# Fitting an antibody to the acidic surface of acyl carrier protein

A surface crowded with carboxylates is awkward to bind. Charged groups are comfortable in water, and a protein that covers them has to compensate for the water it displaces. The site considered here, on an acyl carrier protein from Bacillota, poses that problem: it is mostly helical and rich in glutamate and aspartate, with small hydrophobic stretches, a glutamine and a lysine set among the acids.

The binder is an antibody Fv with a heavy and a light chain. All structures and outcomes described here are computed predictions, not laboratory measurements.

Target sequence: MAFDKIREIIVEQLKVDIDSVTMNTDLLKDLEADSLDAAEILVAIEEEYDIEIPEEEADKFQKVADIVNYVEENR

Starting antibody: VH: EVQLVQSGAEVKKPGSSVKVSCKASGGSLYHYSVSWVRQAPGQGLEWMGAIIPALDTTNYAQKFQGRVTITADESTSTAYMELSSLRSEDTAVYYCARQRPGTDPLVYWGQGTLVTVSS VL: NFMLTQPHSVSESPGKTVTISCTRSSGSITREFVQWYQQRPGSAPTTVIYENNKRPSGVPDRFSGSIDSSSNSASLTISGLKTEDEADYYCQSYDRSTRALVFGGGTKLTVL

Computed backbone of the complex, before any changes:
Amino acid sequence: MAFDKIREIIVEQLKVDIDSVTMNTDLLKDLEADSLDAAEILVAIEEEYDIEIPEEEADKFQKVADIVNYVEENR
Amino acid sequence: EVQLVQSGAEVKKPGSSVKVSCKASGGSLYHYSVSWVRQAPGQGLEWMGAIIPALDTTNYAQKFQGRVTITADESTSTAYMELSSLRSEDTAVYYCARQRPGTDPLVYWGQGTLVTVSS
Amino acid sequence: NFMLTQPHSVSESPGKTVTISCTRSSGSITREFVQWYQQRPGSAPTTVIYENNKRPSGVPDRFSGSIDSSSNSASLTISGLKTEDEADYYCQSYDRSTRALVFGGGTKLTVL
Repeated sequence: MAFDKIREIIVEQLKVDIDSVTMNTDLLKDLEADSLDAAEILVAIEEEYDIEIPEEEADKFQKVADIVNYVEENR
Repeated sequence: EVQLVQSGAEVKKPGSSVKVSCKASGGSLYHYSVSWVRQAPGQGLEWMGAIIPALDTTNYAQKFQGRVTITADESTSTAYMELSSLRSEDTAVYYCARQRPGTDPLVYWGQGTLVTVSS
Repeated sequence: NFMLTQPHSVSESPGKTVTISCTRSSGSITREFVQWYQQRPGSAPTTVIYENNKRPSGVPDRFSGSIDSSSNSASLTISGLKTEDEADYYCQSYDRSTRALVFGGGTKLTVL
């Protein structure tokens, strides 16, 4: 399941508690990430899974679950 | 293993520009932060700026804003730093360094490029 | 906008232990990871500690890193000093407000 690795990436990038990152977490609202933080996280995820996340797909992401589901469908 | 290989030493006149290259082998620069760091003779390390090629996002230290341009070419796995309006105090060794903005632990450094600015 | 302050130089005898400090001027040292680089004369820097206290493959376990929130500092500790450890050492952190890397001024380690 990609959630665990995606959570690790988020924790390392934002320096937040691992327990504060769930499938329902919103990076911008719940973790106070800015848009560049979010983009850098997506870049790290692209490298981890050797996938491409088009900007138009990334723009639809609101919660961690959106990212996890995209990764699972495109890995 | 990733290696960063930089272009050779350059001698420049005041007022000119220099463009230093940094080529990755055994890996990529695309999904990484690539920083440029310089070191004047006998001095410490000074961060100049960085690029994340996947985002086409650059960020420059205030001291160099307006004089430095950092770019990358994905097809050749090469980053570039161009410094304009050169002065004698720009004489330094210029390093590139790759750092992953995630859980990957390693920073790789290029071998350095000596740029000498003299009249 | 912060600075990292290191002692200008430190020295110690082979076999002994040395600690190099890295003090953050404003904001908490715990906000961002601290890296440590070794630079031998005529060579590029190399990473000896990343993410506060982790060692890259190939770095001996006599190199260790730590964070002290009460003094707002990071430390690089080198035990069992060898003459090959004689080098300049730089700490580095990240300024999230400017998205800039911040280096300490560097410490010259002499092994007597």

Residues are numbered sequentially along each chain, without an antibody numbering scheme. In the starting model, heavy H31 and Y32 hydrogen bond to target E47, while heavy I52, A54 and L55 cover the patch formed by target A39, E40 and V43. Light R96 and R99 face the target's acids around D37, and light F33 rests against target E12 and K15.

Each mutant is built on the best design so far, the incumbent, and is compared with it.

## Light F33P

The replacement light F33P is predicted to be damaging. In the incumbent, this CDR-L1 phenylalanine lies against target E12 and K15, whose side chains offer nonpolar methylene groups beneath their charged tips. Proline removes the aromatic surface and restricts the loop backbone. Either could matter, but the mutant cannot be placed reliably on the target, so the cause is uncertain. Phenylalanine stays.

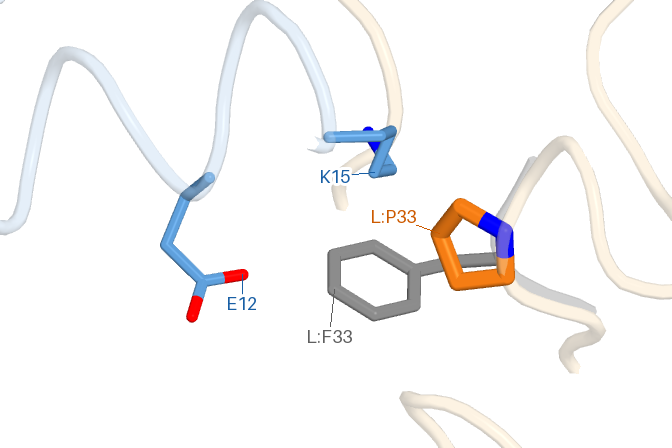
Light F33P laid onto the earlier design's pose, with the old side chain in gray, the new one in orange, and target E12 and K15 in blue. The close-ups each come from a single predicted structure, whose polar contacts are dashed; only those that persist from model to model count as bonds in the text.

## Heavy T103P

With heavy T103P, predicted affinity increases sharply. The threonine, in CDR-H3, only grazes target K5 and E12, whereas the proline settles against target Q13. Nearby, heavy R100 gains a salt bridge to target E48.

Proline supplies a compact nonpolar ring and limits the shapes a loop can take. The new contact at another position suggests that it helps arrange the loop as well as packing directly. This mutant becomes the incumbent.

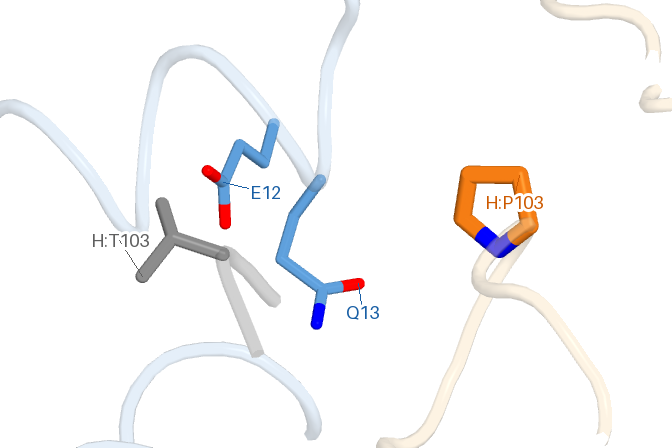
Heavy T103P near target E12 and Q13, with the old binder laid onto the new pose.

## Heavy P103K

Heavy P103K comes out far behind in the prediction. It removes the proline that sits against target Q13, and no dependable bound arrangement emerges. Lysine might seem a natural partner for an acidic protein, but it is long, flexible and costly to bury. Since both threonine and lysine trail proline, shape and backbone restraint probably count for more here than polarity. Heavy P103 is kept.

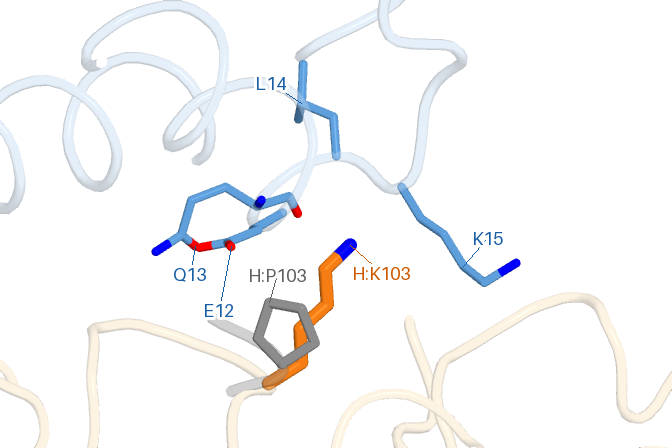
Heavy P103K laid onto the earlier design's pose, beside target E12, Q13, L14 and K15.

## Heavy P101N + light T30Y

Predicted affinity decreases with heavy P101N + light T30Y. Heavy P101, in CDR-H3, hydrogen bonds to target Q13 through a backbone contact and also leans on target E40. Asparagine hydrogen bonds to and packs against that glutamine, but gives up the glutamate. In CDR-L1, light Y30 preserves the backbone hydrogen bond to target K15 seen with threonine.

Lost packing and a looser CDR-H3 are plausible causes, although the tyrosine's share cannot be separated out. Neither replacement is carried forward.

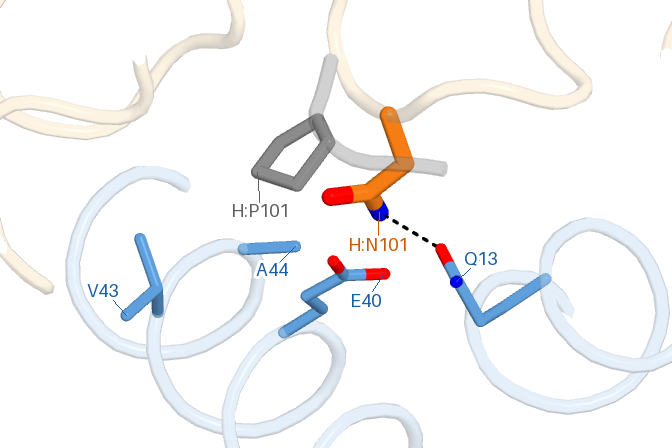
Heavy P101N with target Q13, E40, V43 and A44.

## Heavy V107A + light N52D

The pair heavy V107A + light N52D is predicted to be advantageous. Light N52, in CDR-L2, has no persistent contact with the target, but the similarly sized aspartate forms a salt bridge with target K15. Light E32 also gains a backbone hydrogen bond to that lysine. Heavy position 107, in CDR-H3, makes no lasting contact as either valine or alanine.

The salt bridge is the most visible explanation, and it illustrates how a negative charge can suit an acidic target when its local partner is positive. An indirect effect of the alanine remains possible. Both replacements enter the incumbent.

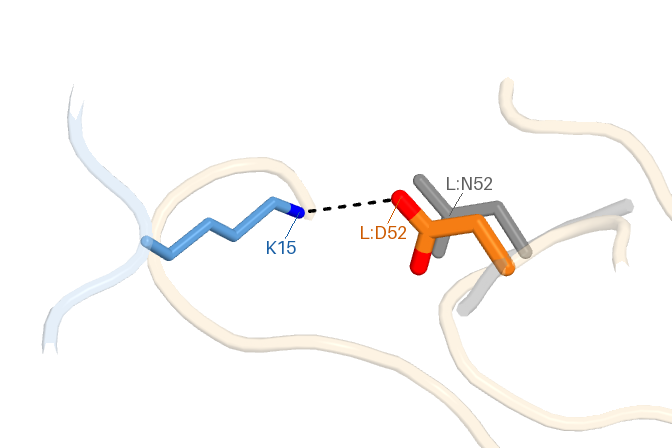
Light N52D with target K15.

## Heavy P101K

Heavy P101K is predicted to be severely damaging. The proline spans target Q13 and E40, with a backbone hydrogen bond to the former and packing against the latter. With lysine, the model finds no convincing placement for the antibody, despite the acids nearby. As with the mutant carrying asparagine here, the result is consistent with a need for a compact, constrained residue. The proline remains.

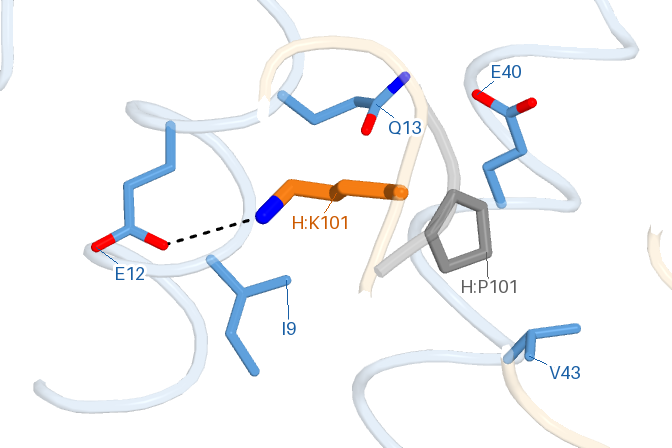
Heavy P101K with target I9, E12, Q13, E40 and V43.

## Light F33E

Light F33E causes a large decrease in predicted affinity. The glutamate still lies against target K15 and even forms a salt bridge with it, but phenylalanine's packing against target E12 disappears. The losses spread: light T30 and E32 give up their backbone hydrogen bonds to target K15, and light E51 no longer rests against target E12.

The ring seems to support a network that a new salt bridge cannot replace. Another carboxylate close to target E12 may also add repulsion. The incumbent is unchanged.

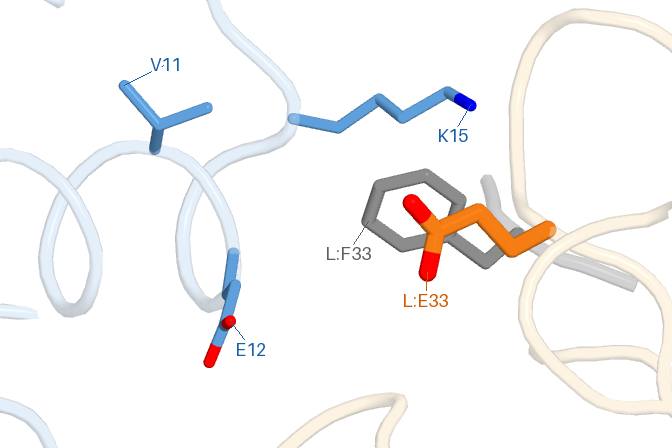
Light F33E with target V11, E12 and K15.

## Light R96E

The charge reversal light R96E falls far behind in the prediction. This CDR-L3 arginine forms a salt bridge with target D37 and a hydrogen bond to the backbone of target Q13. Glutamate cannot donate that hydrogen bond and would bring a negative charge toward the aspartate. That mismatch is a likely reason, though the mutant yields no trustworthy complex in which to check it. Arginine is retained.

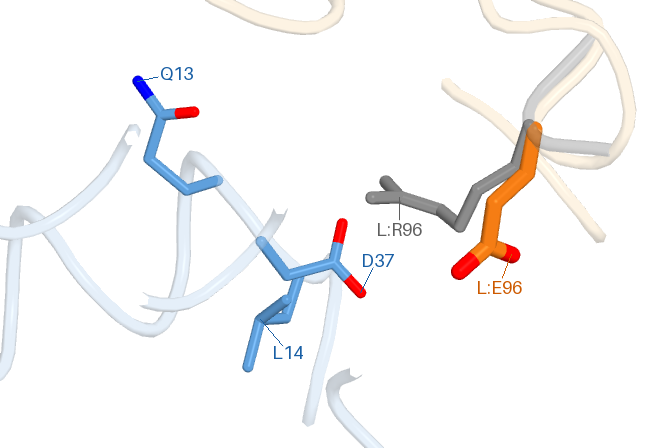
Light R96E laid onto the earlier design's pose, near target Q13, L14 and D37.

## Heavy P103K in the heavy A107, light D52 background

Made on the current incumbent, heavy P103K is again predicted to be strongly damaging. The proline that meets target Q13 is gone, and the binding geometry is once more unresolved. The replacements adopted in the meantime apparently cannot make up for its packing or its restraint on the loop, so heavy P103 stays.

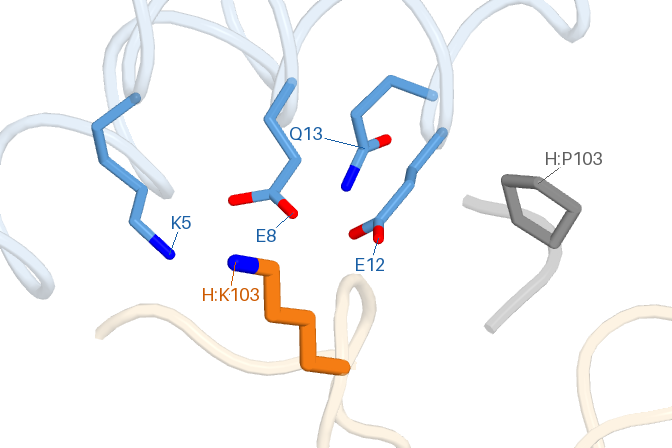
Heavy P103K laid onto the earlier design's pose, with target K5, E8, E12 and Q13.

## Heavy D104H

Heavy D104H comes out ahead in the prediction. The CDR-H3 aspartate makes only glancing contact with target E12 and Q13. Histidine packs against both and hydrogen bonds to the glutamine. The gain plausibly comes from removing a negative charge near a glutamate while adding a flat ring that can both pack and hydrogen bond.

There are costs elsewhere: heavy L55 loses its contact with target E40, and heavy R100 loses its salt bridge to target E48. Even so, this mutant takes over as the incumbent.

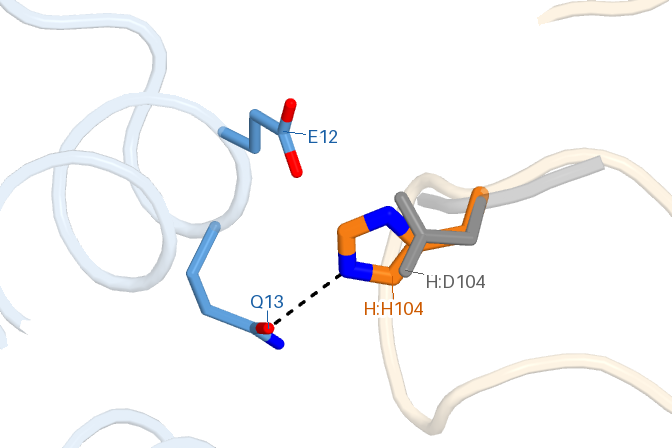
Heavy D104H with target E12 and Q13.

## Heavy H104K

Predicted affinity decreases steeply with heavy H104K. Lysine keeps the packing against target E12 but forms no salt bridge with it, and it loses both the packing and the hydrogen bond at target Q13. If charge alone explained histidine's advantage over aspartate, lysine should do well. Taken together, the variants point instead to a close fit with the glutamine. Histidine is kept.

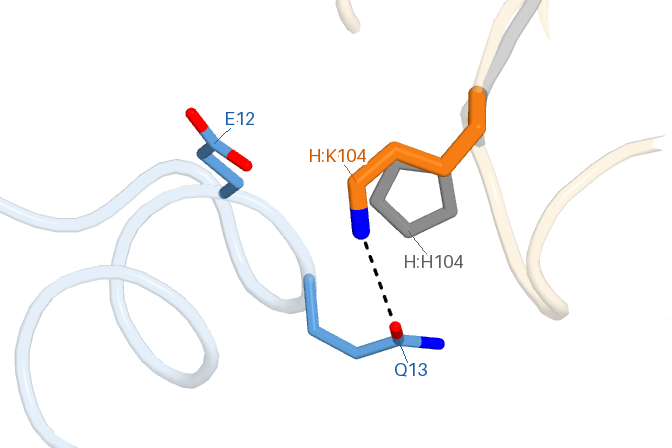
Heavy H104K with target E12 and Q13.

## Light R31N

Light R31N is predicted to be tolerated, finishing about level with the incumbent. Arginine and asparagine alike only brush target K15 from this CDR-L1 position, so there seems to be little to gain or lose, even with a change of charge. The incumbent keeps its arginine.

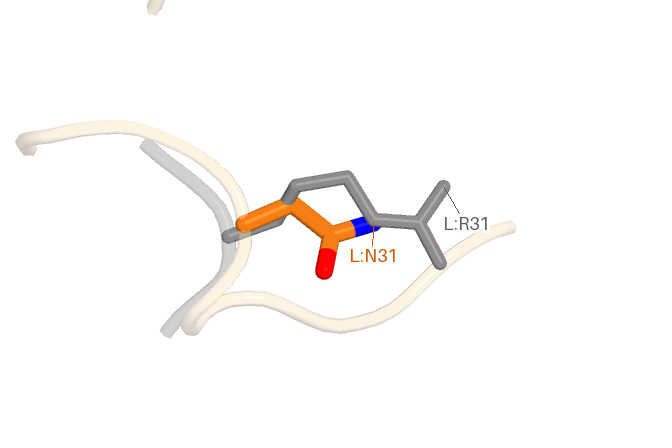
Light R31N, with no target residue close enough to be drawn.

## Light I29L

Light I29L leaves predicted affinity essentially unchanged. The CDR-L1 isoleucine is marginally in contact with target K15, and leucine has no consistent contact at all. The two are hydrophobic isomers, and exchanging them presumably preserves the loop's shape. The replacement is not adopted.

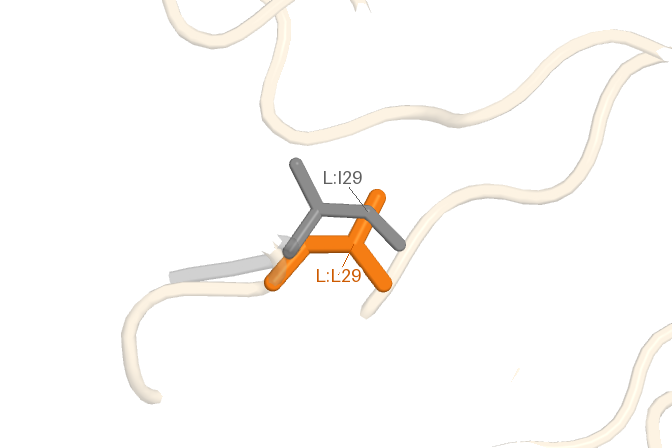
Light I29L, with no target residue near enough to appear.

## Heavy Y32N + heavy L55T

Together, heavy Y32N + heavy L55T are predicted to be highly damaging. The CDR-H1 tyrosine packs against and hydrogen bonds to target E47, while the shorter asparagine maintains no contact. In CDR-H2, leucine covers target A39 and V43, which threonine scarcely reaches.

Both replacements withdraw surface from the same target helix, which probably explains the result, but their separate costs are unknown. Both original residues stay.

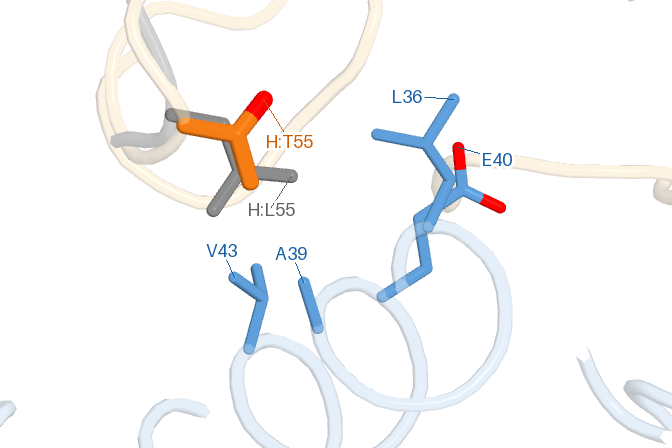
Heavy L55T with target L36, A39, E40 and V43.

## Light F33Q + light R96Y

Light F33Q + light R96Y comes out far behind in the prediction. Glutamine lacks the aromatic face that light F33 presents to target E12 and K15. Tyrosine lacks the charge with which light R96 pairs with target D37, and may not reproduce its hydrogen bond to the target's Q13 backbone.

The model cannot settle on a complex, so these explanations are inferred from the incumbent. They agree with the single replacements at both positions without showing which loss dominates. The pair is dropped.

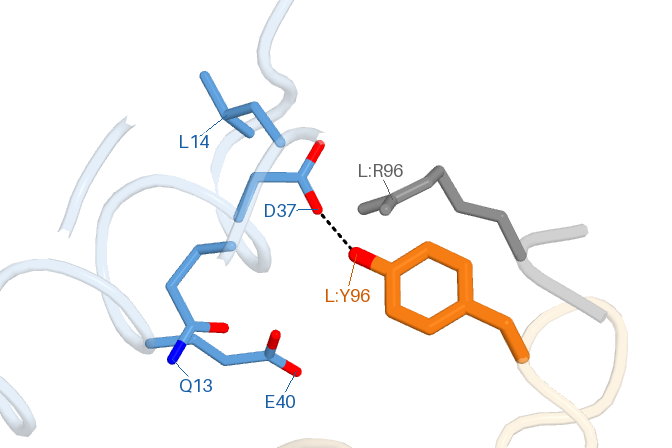
Light R96Y laid onto the earlier design's pose, beside target Q13, L14, D37 and E40.

## Heavy R100F + light F33V

A large decrease in predicted affinity follows heavy R100F + light F33V. Both original residues engage target E12: heavy R100, in CDR-H3, through a salt bridge, and light F33 through packing that extends to target K15. Phenylalanine cannot supply the arginine's charge, and valine, though hydrophobic, has much less reach than an aromatic ring. Either loss could contribute, and there is no reliable structure of the mutant to inspect. The incumbent stands.

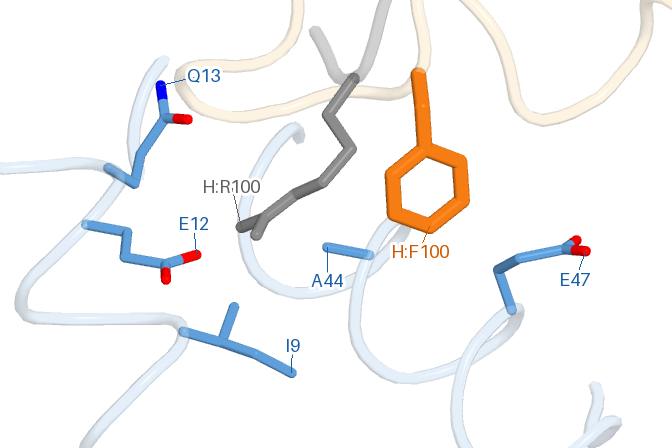
Heavy R100F with target I9, E12, Q13, A44 and E47.

## The best design of the series

The last incumbent carries heavy T103P + heavy D104H + heavy V107A + light N52D. It comes out far ahead of the starting antibody in the prediction, and its interface is modelled with confidence.

Final antibody: VH: EVQLVQSGAEVKKPGSSVKVSCKASGGSLYHYSVSWVRQAPGQGLEWMGAIIPALDTTNYAQKFQGRVTITADESTSTAYMELSSLRSEDTAVYYCARQRPGPHPLAYWGQGTLVTVSS VL: NFMLTQPHSVSESPGKTVTISCTRSSGSITREFVQWYQQRPGSAPTTVIYEDNKRPSGVPDRFSGSIDSSSNSASLTISGLKTEDEADYYCQSYDRSTRALVFGGGTKLTVL

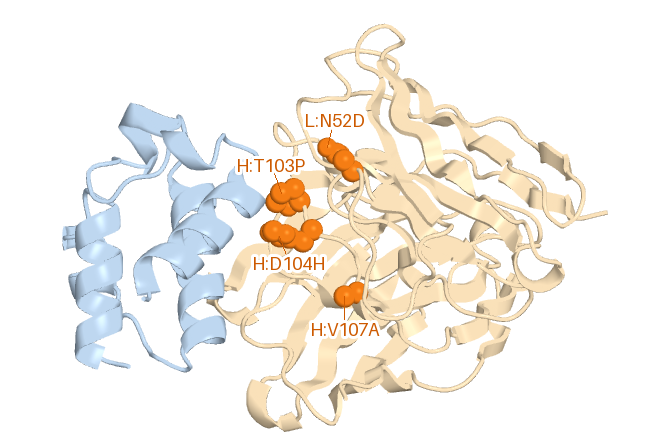
The whole final complex, with the target in pale blue, the binder in pale orange and the side chains that differ from the start as orange spheres.

## What this target wants from a binder

Around target E12 and Q13, the predictions favor a closely fitted CDR-H3, with prolines at heavy 101 and 103 and a histidine that packs and hydrogen bonds at heavy 104. They also favor an aromatic ring at light 33, lying across target E12 and K15 while light T30 and E32 hold that lysine through backbone hydrogen bonds.

Charge is favored where it has a specific partner. Light R96 meets target D37, heavy R100 meets target E12, and light D52 meets target K15, although the last two binder positions were varied only in paired replacements. Light R99 bridges target D34, D37 and E40 in the model but was never changed.

Along the helix from target A39 to E47, the preferred side chains are large enough to reach the surface: a tyrosine at heavy 32 and a hydrophobic leucine at heavy 55, judged only together. Light 29 and 31 sit at the margin and tolerate the replacements tried.

The predictions argue against shrinking the packing residues, putting an acid at light 33 or 96, or adding lysine at heavy 101, 103 or 104. Acidic as this target is, its net charge is a poor guide to any single position, and the favored side chain is the one that fits its immediate neighbors.